Side-chain replacements in a minibinder against a mycobacterial porin

A methionine one residue from the C terminus marks the binding site on this target, a porin from Mycobacteriaceae, or possibly one domain of it. The 90-residue starting minibinder pairs its first strand with the target strand that carries this methionine, and lays its helices against a nearby target helix. All structures here are models, and every outcome comes from a computed assessment of the interface, with no affinity measured.

Target sequence: MGLPNATHQASATAVKNIGAYISLHTDAGSTQITGSDEAAGITRKQTTWNAGAWNSGLGRFVYTGSEVNIPVAAGTIKGGGIWSAVSSGTFAGSDRFAGGDVIVAGTNGSIDVTPTVMG

Starting binder sequence: DLERYRYTMEFDFFGFFLSDDYEEGEEREAFRRYLEAIVEAFSDFLEDRSDENFERVLEALEEFRENVGELEPVFGAFADSMREILEELR

The two are predicted to dock like this:
């Protein structure tokens, strides 16, 4: 399906308009549509979305958020997610980290996440 | 011990909701069908900015909202975003 640029922009904008609270997820696969795989014990952190821009190399409209630091217990984190609030709220979606899983070895770990949304 | 890891999260709306791994076949087919209607109407409007074609996009957006907009929160947000872009282009 060939999509006009406006459709790409609308989809990225839809996600960023849901919210700016970034979470960590233990699966983040395409079947995780409710966010129930959110890592236990994290506190979501609020990013600030930029104005957005077309990225011709990706063929996507992209919003980039400011980096956030999310403390997390030992375990494997596979991706990040987006919510409308610091707790509860509406789940906008999640995706796996492009660089692969993060394995947090210690009990005082944290992940610096630079979030992007695109459509 | 405090350990810090750095990663980039990339969420791709269409990659997520149109992937083969999206398990709701009926939801996926509905989303695709109503999305295609929006895309066709919007493409017509981009080629001919008439009031008639503007209204056809609005009708496609309304049908999308009525039929898939409540299946996922982002689908309703998508329809809102498309409408905002449509209004800017008018």
């Amino acid at each position: 399906m060939g999509l006009p640029n406006a459709t790409h922009q609308a989809s990225a904008t839809a996600v960023k308009n849901i919210g700016a609270y970034i979470s960590l997820h233990t699966d983040a696969g395409s079947t995780q549509i409710t966010g129930s795989d959110e890592a236990a014990g994290i506190t979501r952190k609020q990013t600030t979305w930029n104005a957005g821009a077309w990225n011709s190399g990706l063929g996507r409209f992209v919003y980039t958020g400011s980096e956030v630091n999310i403390p997390v217990a030992a375990g494997t984190i596979k991706g990040g997610g987006i919510w409308s609030a610091v707790s509860s709220g509406t789940f906008a979606g999640s995706d796996r980290f492009a660089g692969g899983d993060v394995i947090v070895a210690g009990t005082n770990g944290s992940i610096d996440v630079t979030p992007t949304v695109m459509g | 011990d405090l350990e810090r890891y750095r990663y980039t999260m990339e969420f791709d709306f269409f990659g997520f909701f149109l992937s083969d791994d999206y398990e709701e076949g009926e939801e996926r087919e509905a989303f695709r069908r109503y999305l295609e209607a929006i895309v066709e109407a919007f493409s017509d409007f981009l080629e001919d900015r008439s009031d008639e074609n503007f209204e056809r996009v609005l009708e496609a957006l309304e049908e999308f909202r009525e039929n898939v907009g409540e299946l996922e929160p982002v689908f309703g947000a998508f329809a809102d975003s498309m409408r905002e872009i449509l209004e800017e282009l008018r």

Each mutant is made from, and compared with, the best design so far, called the reference. The starting binder is the first reference, and all replacements are in the binder.

1. Glu10Asp is predicted to bind worse. Glu10, in the binder's pairing strand, rests against target Met118, whereas the mutant cannot be placed on the target with confidence. Aspartate is one methylene shorter and less suited to strands, and either difference could matter, but the model is too uncertain to say. Glu10 stays.

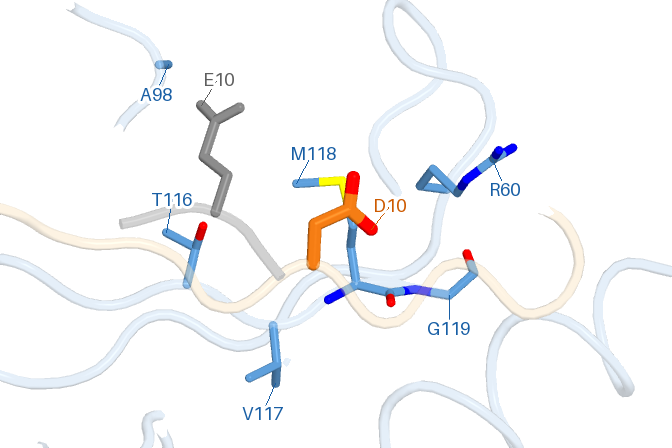
Glu10Asp overlaid on the reference pose near target Thr116 and Met118, with the old side chain gray, the new one orange and target residues blue. In every panel, a dashed line is a polar contact in that particular model; the text counts only contacts that most of the models share.

2. Asp1Ser with Asp12Met leaves predicted binding about the same. Binder residue 1 only grazes the target in either form. At the end of the strand, Asp12 lies against target Met118 and forms a salt bridge with Arg60; Met12 gives up that charge pair and packs against His8, Arg60 and Gly119. The pose shifts, adding backbone hydrogen bonds along the strand while binder Phe14 leaves target Thr7 and Ser11. Gains and losses may cancel, and neither replacement is kept.

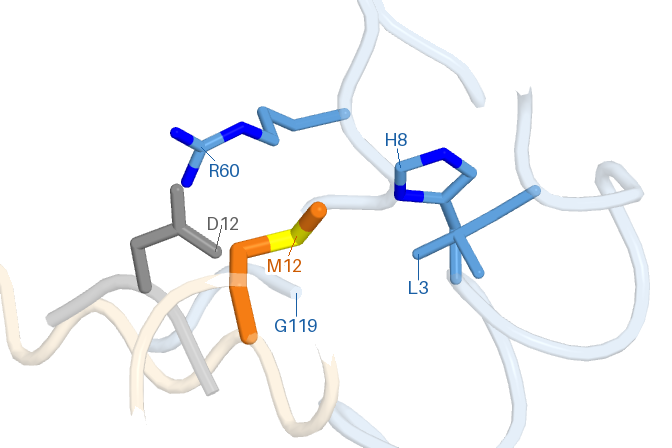
Asp12Met, with the old binder laid onto the new pose, near target His8, Arg60 and Gly119.

3. Leu2Met is computed to be favorable and becomes the reference. In the loop preceding the binder strand, Leu2 brushes target Asn108 and Ser110, and the more flexible methionine brushes only Asn108. Elsewhere, binder Phe16 gains contact with target Gly29. These small differences do not explain the improvement.

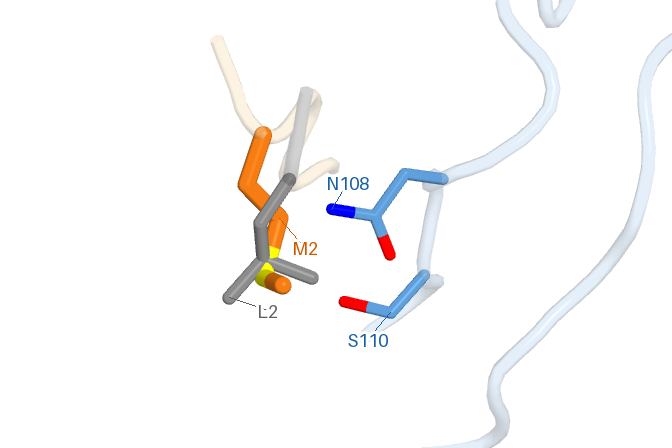
Leu2Met beside target Asn108 and Ser110.

4. Tyr7Arg with Ser81Val is predicted to bind far more tightly. In the binder strand, Arg7 preserves the tyrosine's packing against target Phe97, Gly99 and Val102, along with its backbone pairing. It also reaches Ile111 and hydrogen-bonds to the backbone of Gly100 and Asp101. Arginine plausibly suits this spot because its aliphatic stem covers nonpolar surface while its tip donates to loop carbonyls. Val81, in the binder's fourth helix, meets target Ala10 and Thr13 as serine does, but with a more hydrophobic side chain that may fit them better. The two contributions cannot be separated, and both replacements enter the reference.

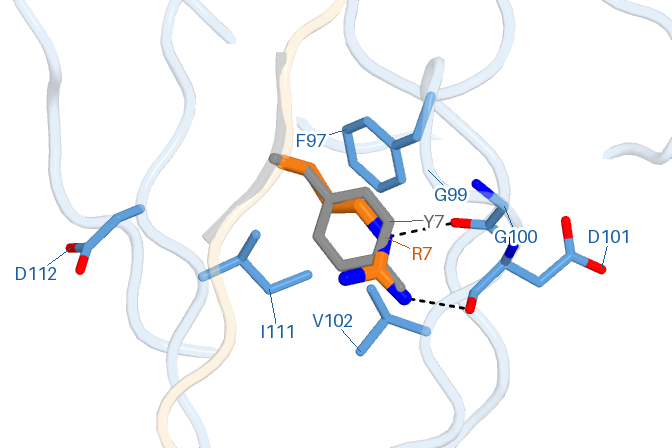
Tyr7Arg among target Phe97, Gly99, Gly100, Asp101, Val102 and Ile111.

5. Val81Leu is predicted to diminish binding. Leucine keeps the contacts with target Ala10 and Thr13 and extends to Ala14, but binder Ile85 loses Ala10 and binder Met9 loses Phe97. The longer side chain may hold the two helices slightly apart, at a cost to other contacts. The reference keeps Val81.

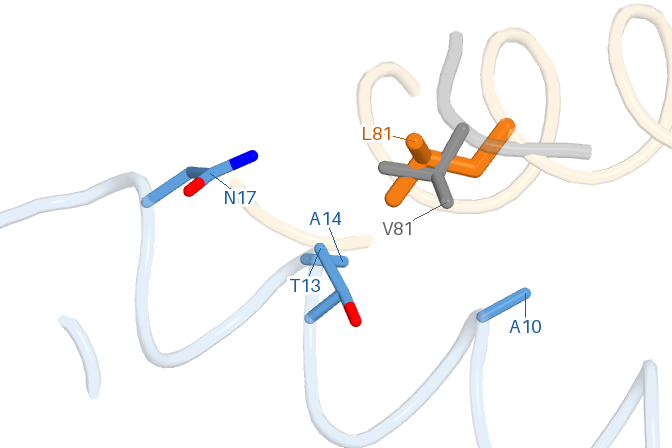
Val81Leu facing target Ala10, Thr13 and Ala14.

6. Phe78Tyr is computed to be strongly unfavorable. Phe78, also in the fourth helix, lies across Thr7, Ala10 and Ser11 of the target helix. Tyrosine retains Ala10 and Ser11 but loses Thr7, and it forms no hydrogen bond with the target. The likely difficulty is an added hydroxyl in a snug space that offers it no partner. Phe78 is retained.

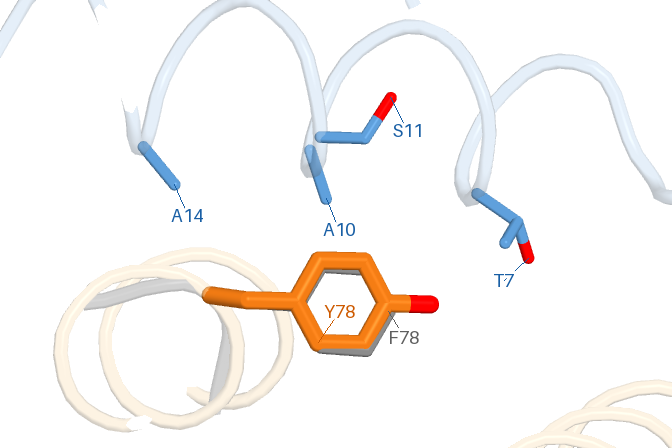
Phe78Tyr against target Thr7, Ala10 and Ser11.

7. Phe14Leu is predicted to bind better. In the reference, this residue of the binder's first helix touches target Leu3, Thr7, His8, Ser11 and the terminal Gly119. Leucine keeps all of these except Thr7, while binder Met9 gains target Gly81 and binder Phe16 gains Gln32. A smaller hydrophobic side chain may let the surrounding interface settle more closely. Leu14 is carried forward.

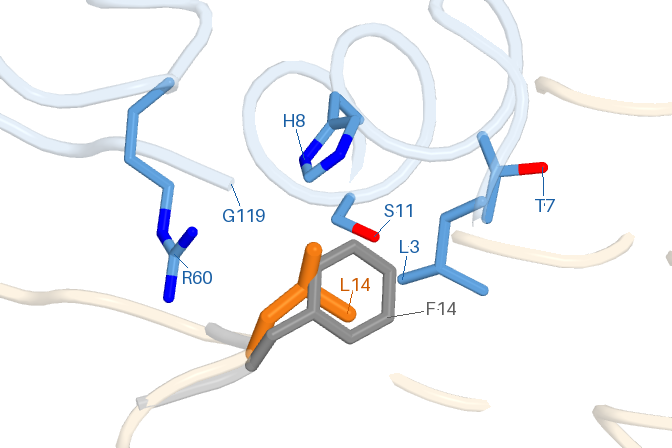
Phe14Leu among target Leu3, Thr7, His8, Ser11 and Gly119.

8. Thr8Asn with Glu10Trp makes no clear difference to predicted binding. Binder residue 8 holds target Ala98 through a backbone hydrogen bond, which either side chain allows. Trp10 covers target Thr116 as well as Met118, but neighboring binder Met9 loses one of its hydrogen bonds to Thr116. Position 10 thus seems to have room for a large ring, without an evident net gain in this pairing. The reference is unchanged.

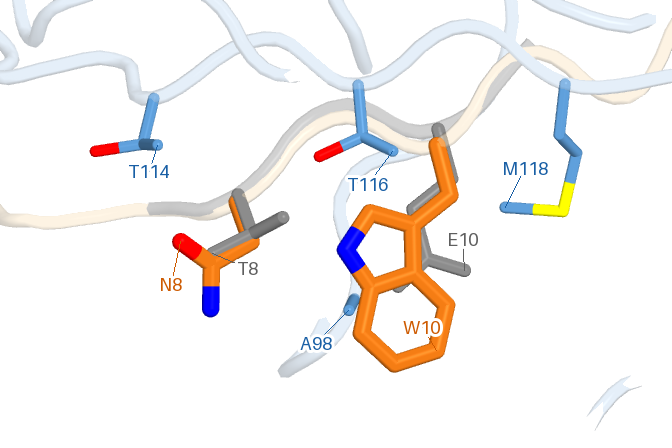
Thr8Asn and Glu10Trp near target Ala98, Thr116 and Met118.

9. With Ala77Val, the binder is predicted to bind more weakly. Both side chains contact target Ala14 from the fourth helix, so the extra bulk finds no new partner. Nearby, binder Val74 trades target Ala92 for Ala14. Valine branches close to the backbone and favors helices less than alanine does, which may disturb the local packing. Ala77 remains in the reference.

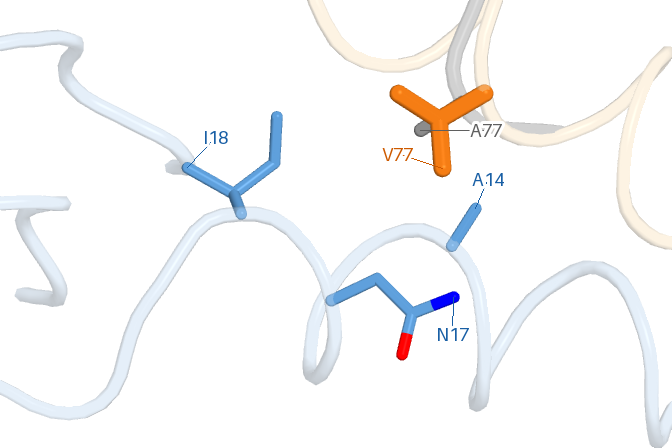
Ala77Val near target Ala14, Asn17 and Ile18.

10. Phe78Thr is predicted to bind far worse. The phenyl ring that spans target Thr7, Ala10 and Ser11 gives way to a short, polar side chain, and no reliable binding arrangement emerges. Threonine presumably cannot fill the space between the helices, although the uncertain model cannot confirm this. The mutant is discarded.

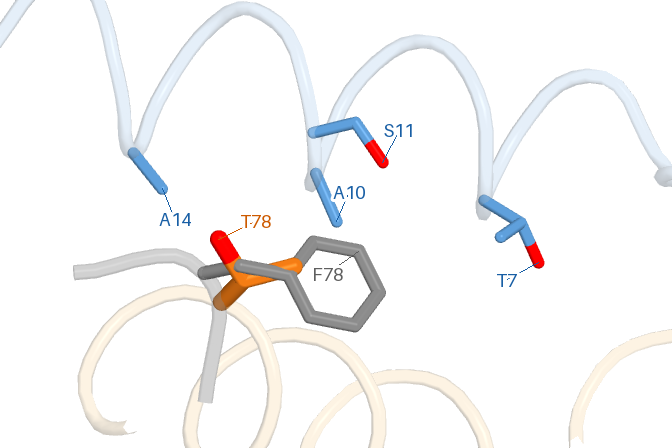
Phe78Thr near target Thr7, Ala10, Ser11 and Ala14.

11. Val81Leu, now made in the reference containing Leu14, is computed to be strongly unfavorable. As in mutant 5, leucine adds target Ala14 to the contacts with Ala10 and Thr13. This time binder Val74 shifts from target Ala92 to Ala14. The side effects differ between the two backgrounds, but both fit the idea that leucine is too long here and displaces its neighbors. Val81 again stays.

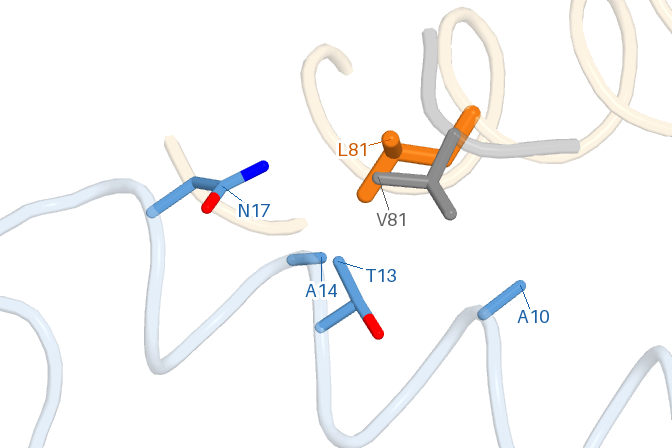
Val81Leu beside target Ala10, Thr13, Ala14 and Asn17.

12. Arg6Ile with Phe11Tyr is predicted to diminish binding. Arg6, in the binder strand, forms salt bridges with target Glu67 and Asp112, whereas uncharged isoleucine hardly reaches them. Phe11 packs against target Val15, Gly93 and Ser94. Tyr11 loses Ser94 but adds Ala92, Asp95 and Val117, and hydrogen-bonds to the Ala92 backbone. Loss of the charge pairs is a plausible cause, though the tyrosine may contribute despite its new contacts. Neither replacement is adopted.

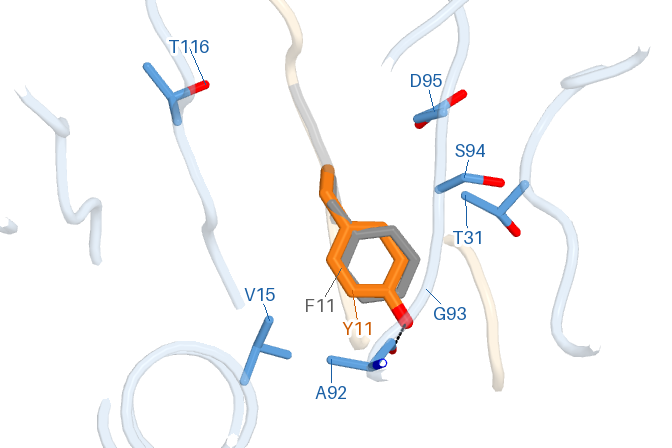
Phe11Tyr among target Val15, Ala92, Gly93, Ser94 and Asp95.

13. Met9Phe with Ala77Glu is predicted to boost binding. Met9 points from the binder strand into a largely nonpolar pocket formed by target Gly80, Gly81, Ile82, Phe97 and Pro115. Phe9 keeps these contacts and reaches Ile22 and Val113, suggesting that the ring fills the pocket more completely. Glu77 maintains the contact with target Ala14 and adds a hydrogen bond to Asn17. Unlike valine, it is unbranched near the backbone and can extend to a polar partner. Either replacement or both could account for the gain, and the pair becomes the reference.

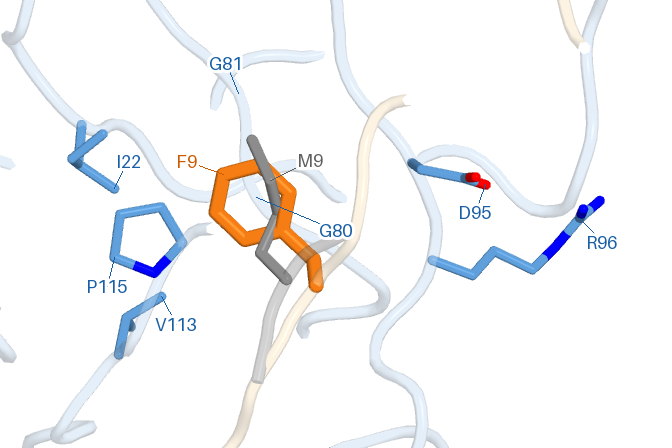
Met9Phe near target Ile22, Gly80, Gly81, Val113 and Pro115.

14. For Asp1Asn with Arg4Ala, predicted binding is essentially unchanged. Binder residue 1 stays in glancing contact with target Asn108. Ala4 loses the packing and salt bridge that Arg4 makes with target Asp112 and only skims Ser110. That charge pair appears dispensable, perhaps because binder Arg6 can also pair with Asp112. The reference retains Asp1 and Arg4.

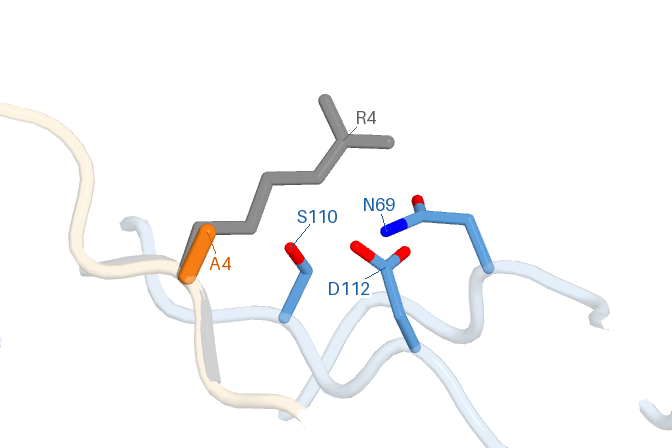
Arg4Ala near target Asn69, Ser110 and Asp112.

15. Leu46Val with Phe78Ile is predicted to bind much more weakly. Leu46, in the binder's second helix, makes marginal contact with target Pro4, and valine makes no consistent target contact. Ile78 touches only target Ala14, abandoning Thr7, Ala10 and Ser11. Binder Phe42 also loses Pro4, and binder Val74 loses Ala92. Given mutants 6 and 10, position 78 is the likelier cause, which would mean that hydrophobicity alone cannot substitute for the flat ring. A share for Val46 cannot be excluded, and both replacements are dropped.

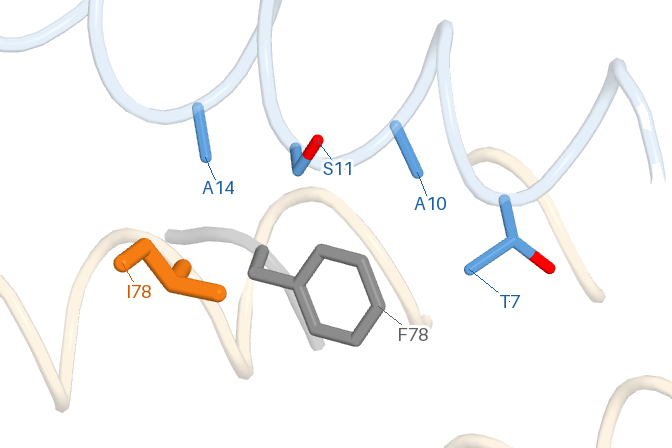
Phe78Ile opposite target Thr7, Ala10, Ser11 and Ala14.

16. Arg7Gln with Phe9Ile is computed to be highly unfavorable. Gln7 preserves the arginine's packing but lacks its charge and reach, hydrogen-bonding to the backbone of target Gly99 and Gly100 instead of Gly100 and Asp101. Ile9 loses target Ile22, Gly81 and Ile82, and binder Glu10 leaves Thr116 and Met118. Strand pairing persists, so an underfilled pocket and an altered hold on the loop are reasonable explanations, in unknown proportion. Arg7 and Phe9 stay.

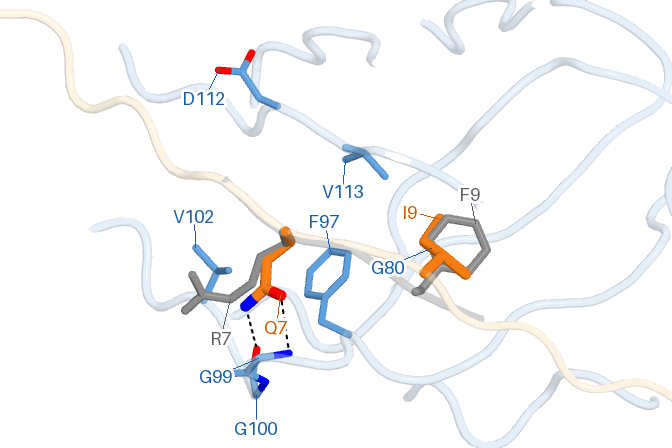
Arg7Gln and Phe9Ile near target Gly80, Phe97, Gly99, Gly100 and Val113.

17. Glu3Gln is computed to be about neutral. At the start of the binder strand, both side chains hydrogen-bond to the backbone of target Ala105 and Gly106, and main-chain pairing with Asn108 and Ser110 is preserved. Only the packing against Ala105 disappears. Hydrogen bonding seems to matter more here than negative charge, and the reference keeps Glu3.

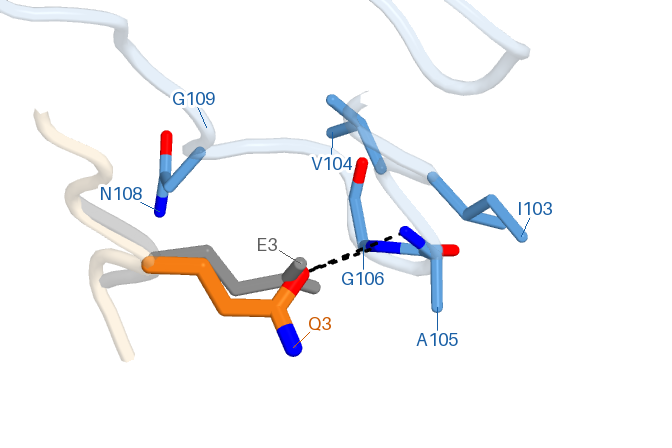
Glu3Gln beside target Ala105, Gly106 and Asn108.

The best design overall is mutant 13, which carries Leu2Met, Tyr7Arg, Met9Phe, Phe14Leu, Ala77Glu and Ser81Val. Its interface is modelled with confidence, and it is predicted to bind far better than the starting binder.

Final binder sequence: DMERYRRTFEFDFLGFFLSDDYEEGEEREAFRRYLEAIVEAFSDFLEDRSDENFERVLEALEEFRENVGELEPVFGEFADVMREILEELR

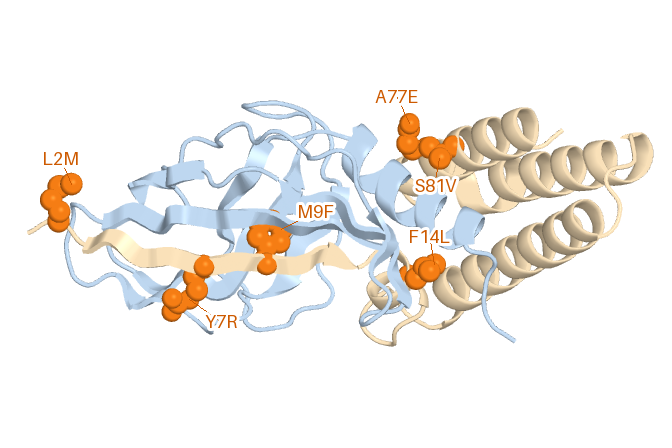
The whole final complex, with the target pale blue, the binder pale orange and side chains that differ from the start shown as orange spheres.

The predictions favor a binder strand that pairs with the target from Asn108 to Met118 and fits its side chains to the flanking surface. The preferred designs have arginine at binder position 7, reaching the backbone of target Gly100 and Asp101, and phenylalanine at position 9, filling the pocket by Ile22, Ile82 and Phe97. Each was tested only alongside another replacement. The same caution applies to retaining Arg6, opposite target Glu67 and Asp112, and Phe11, against Val15. Methionine is preferred to leucine at binder position 2 for unclear reasons, while the changes tried at positions 1, 3, 4, 8 and 12 have little net effect.

Against the target helix, the predictions favor closely matched shapes: phenylalanine at binder position 78, compact valine at 81, and leucine in preference to phenylalanine at 14. Glutamate at 77, within reach of target Asn17, belongs to a favorable pair of replacements. They argue against aspartate at 10, valine at 77, leucine at 81 and, most consistently, adding a hydroxyl to the ring of Phe78 or exchanging it for a smaller, branched side chain.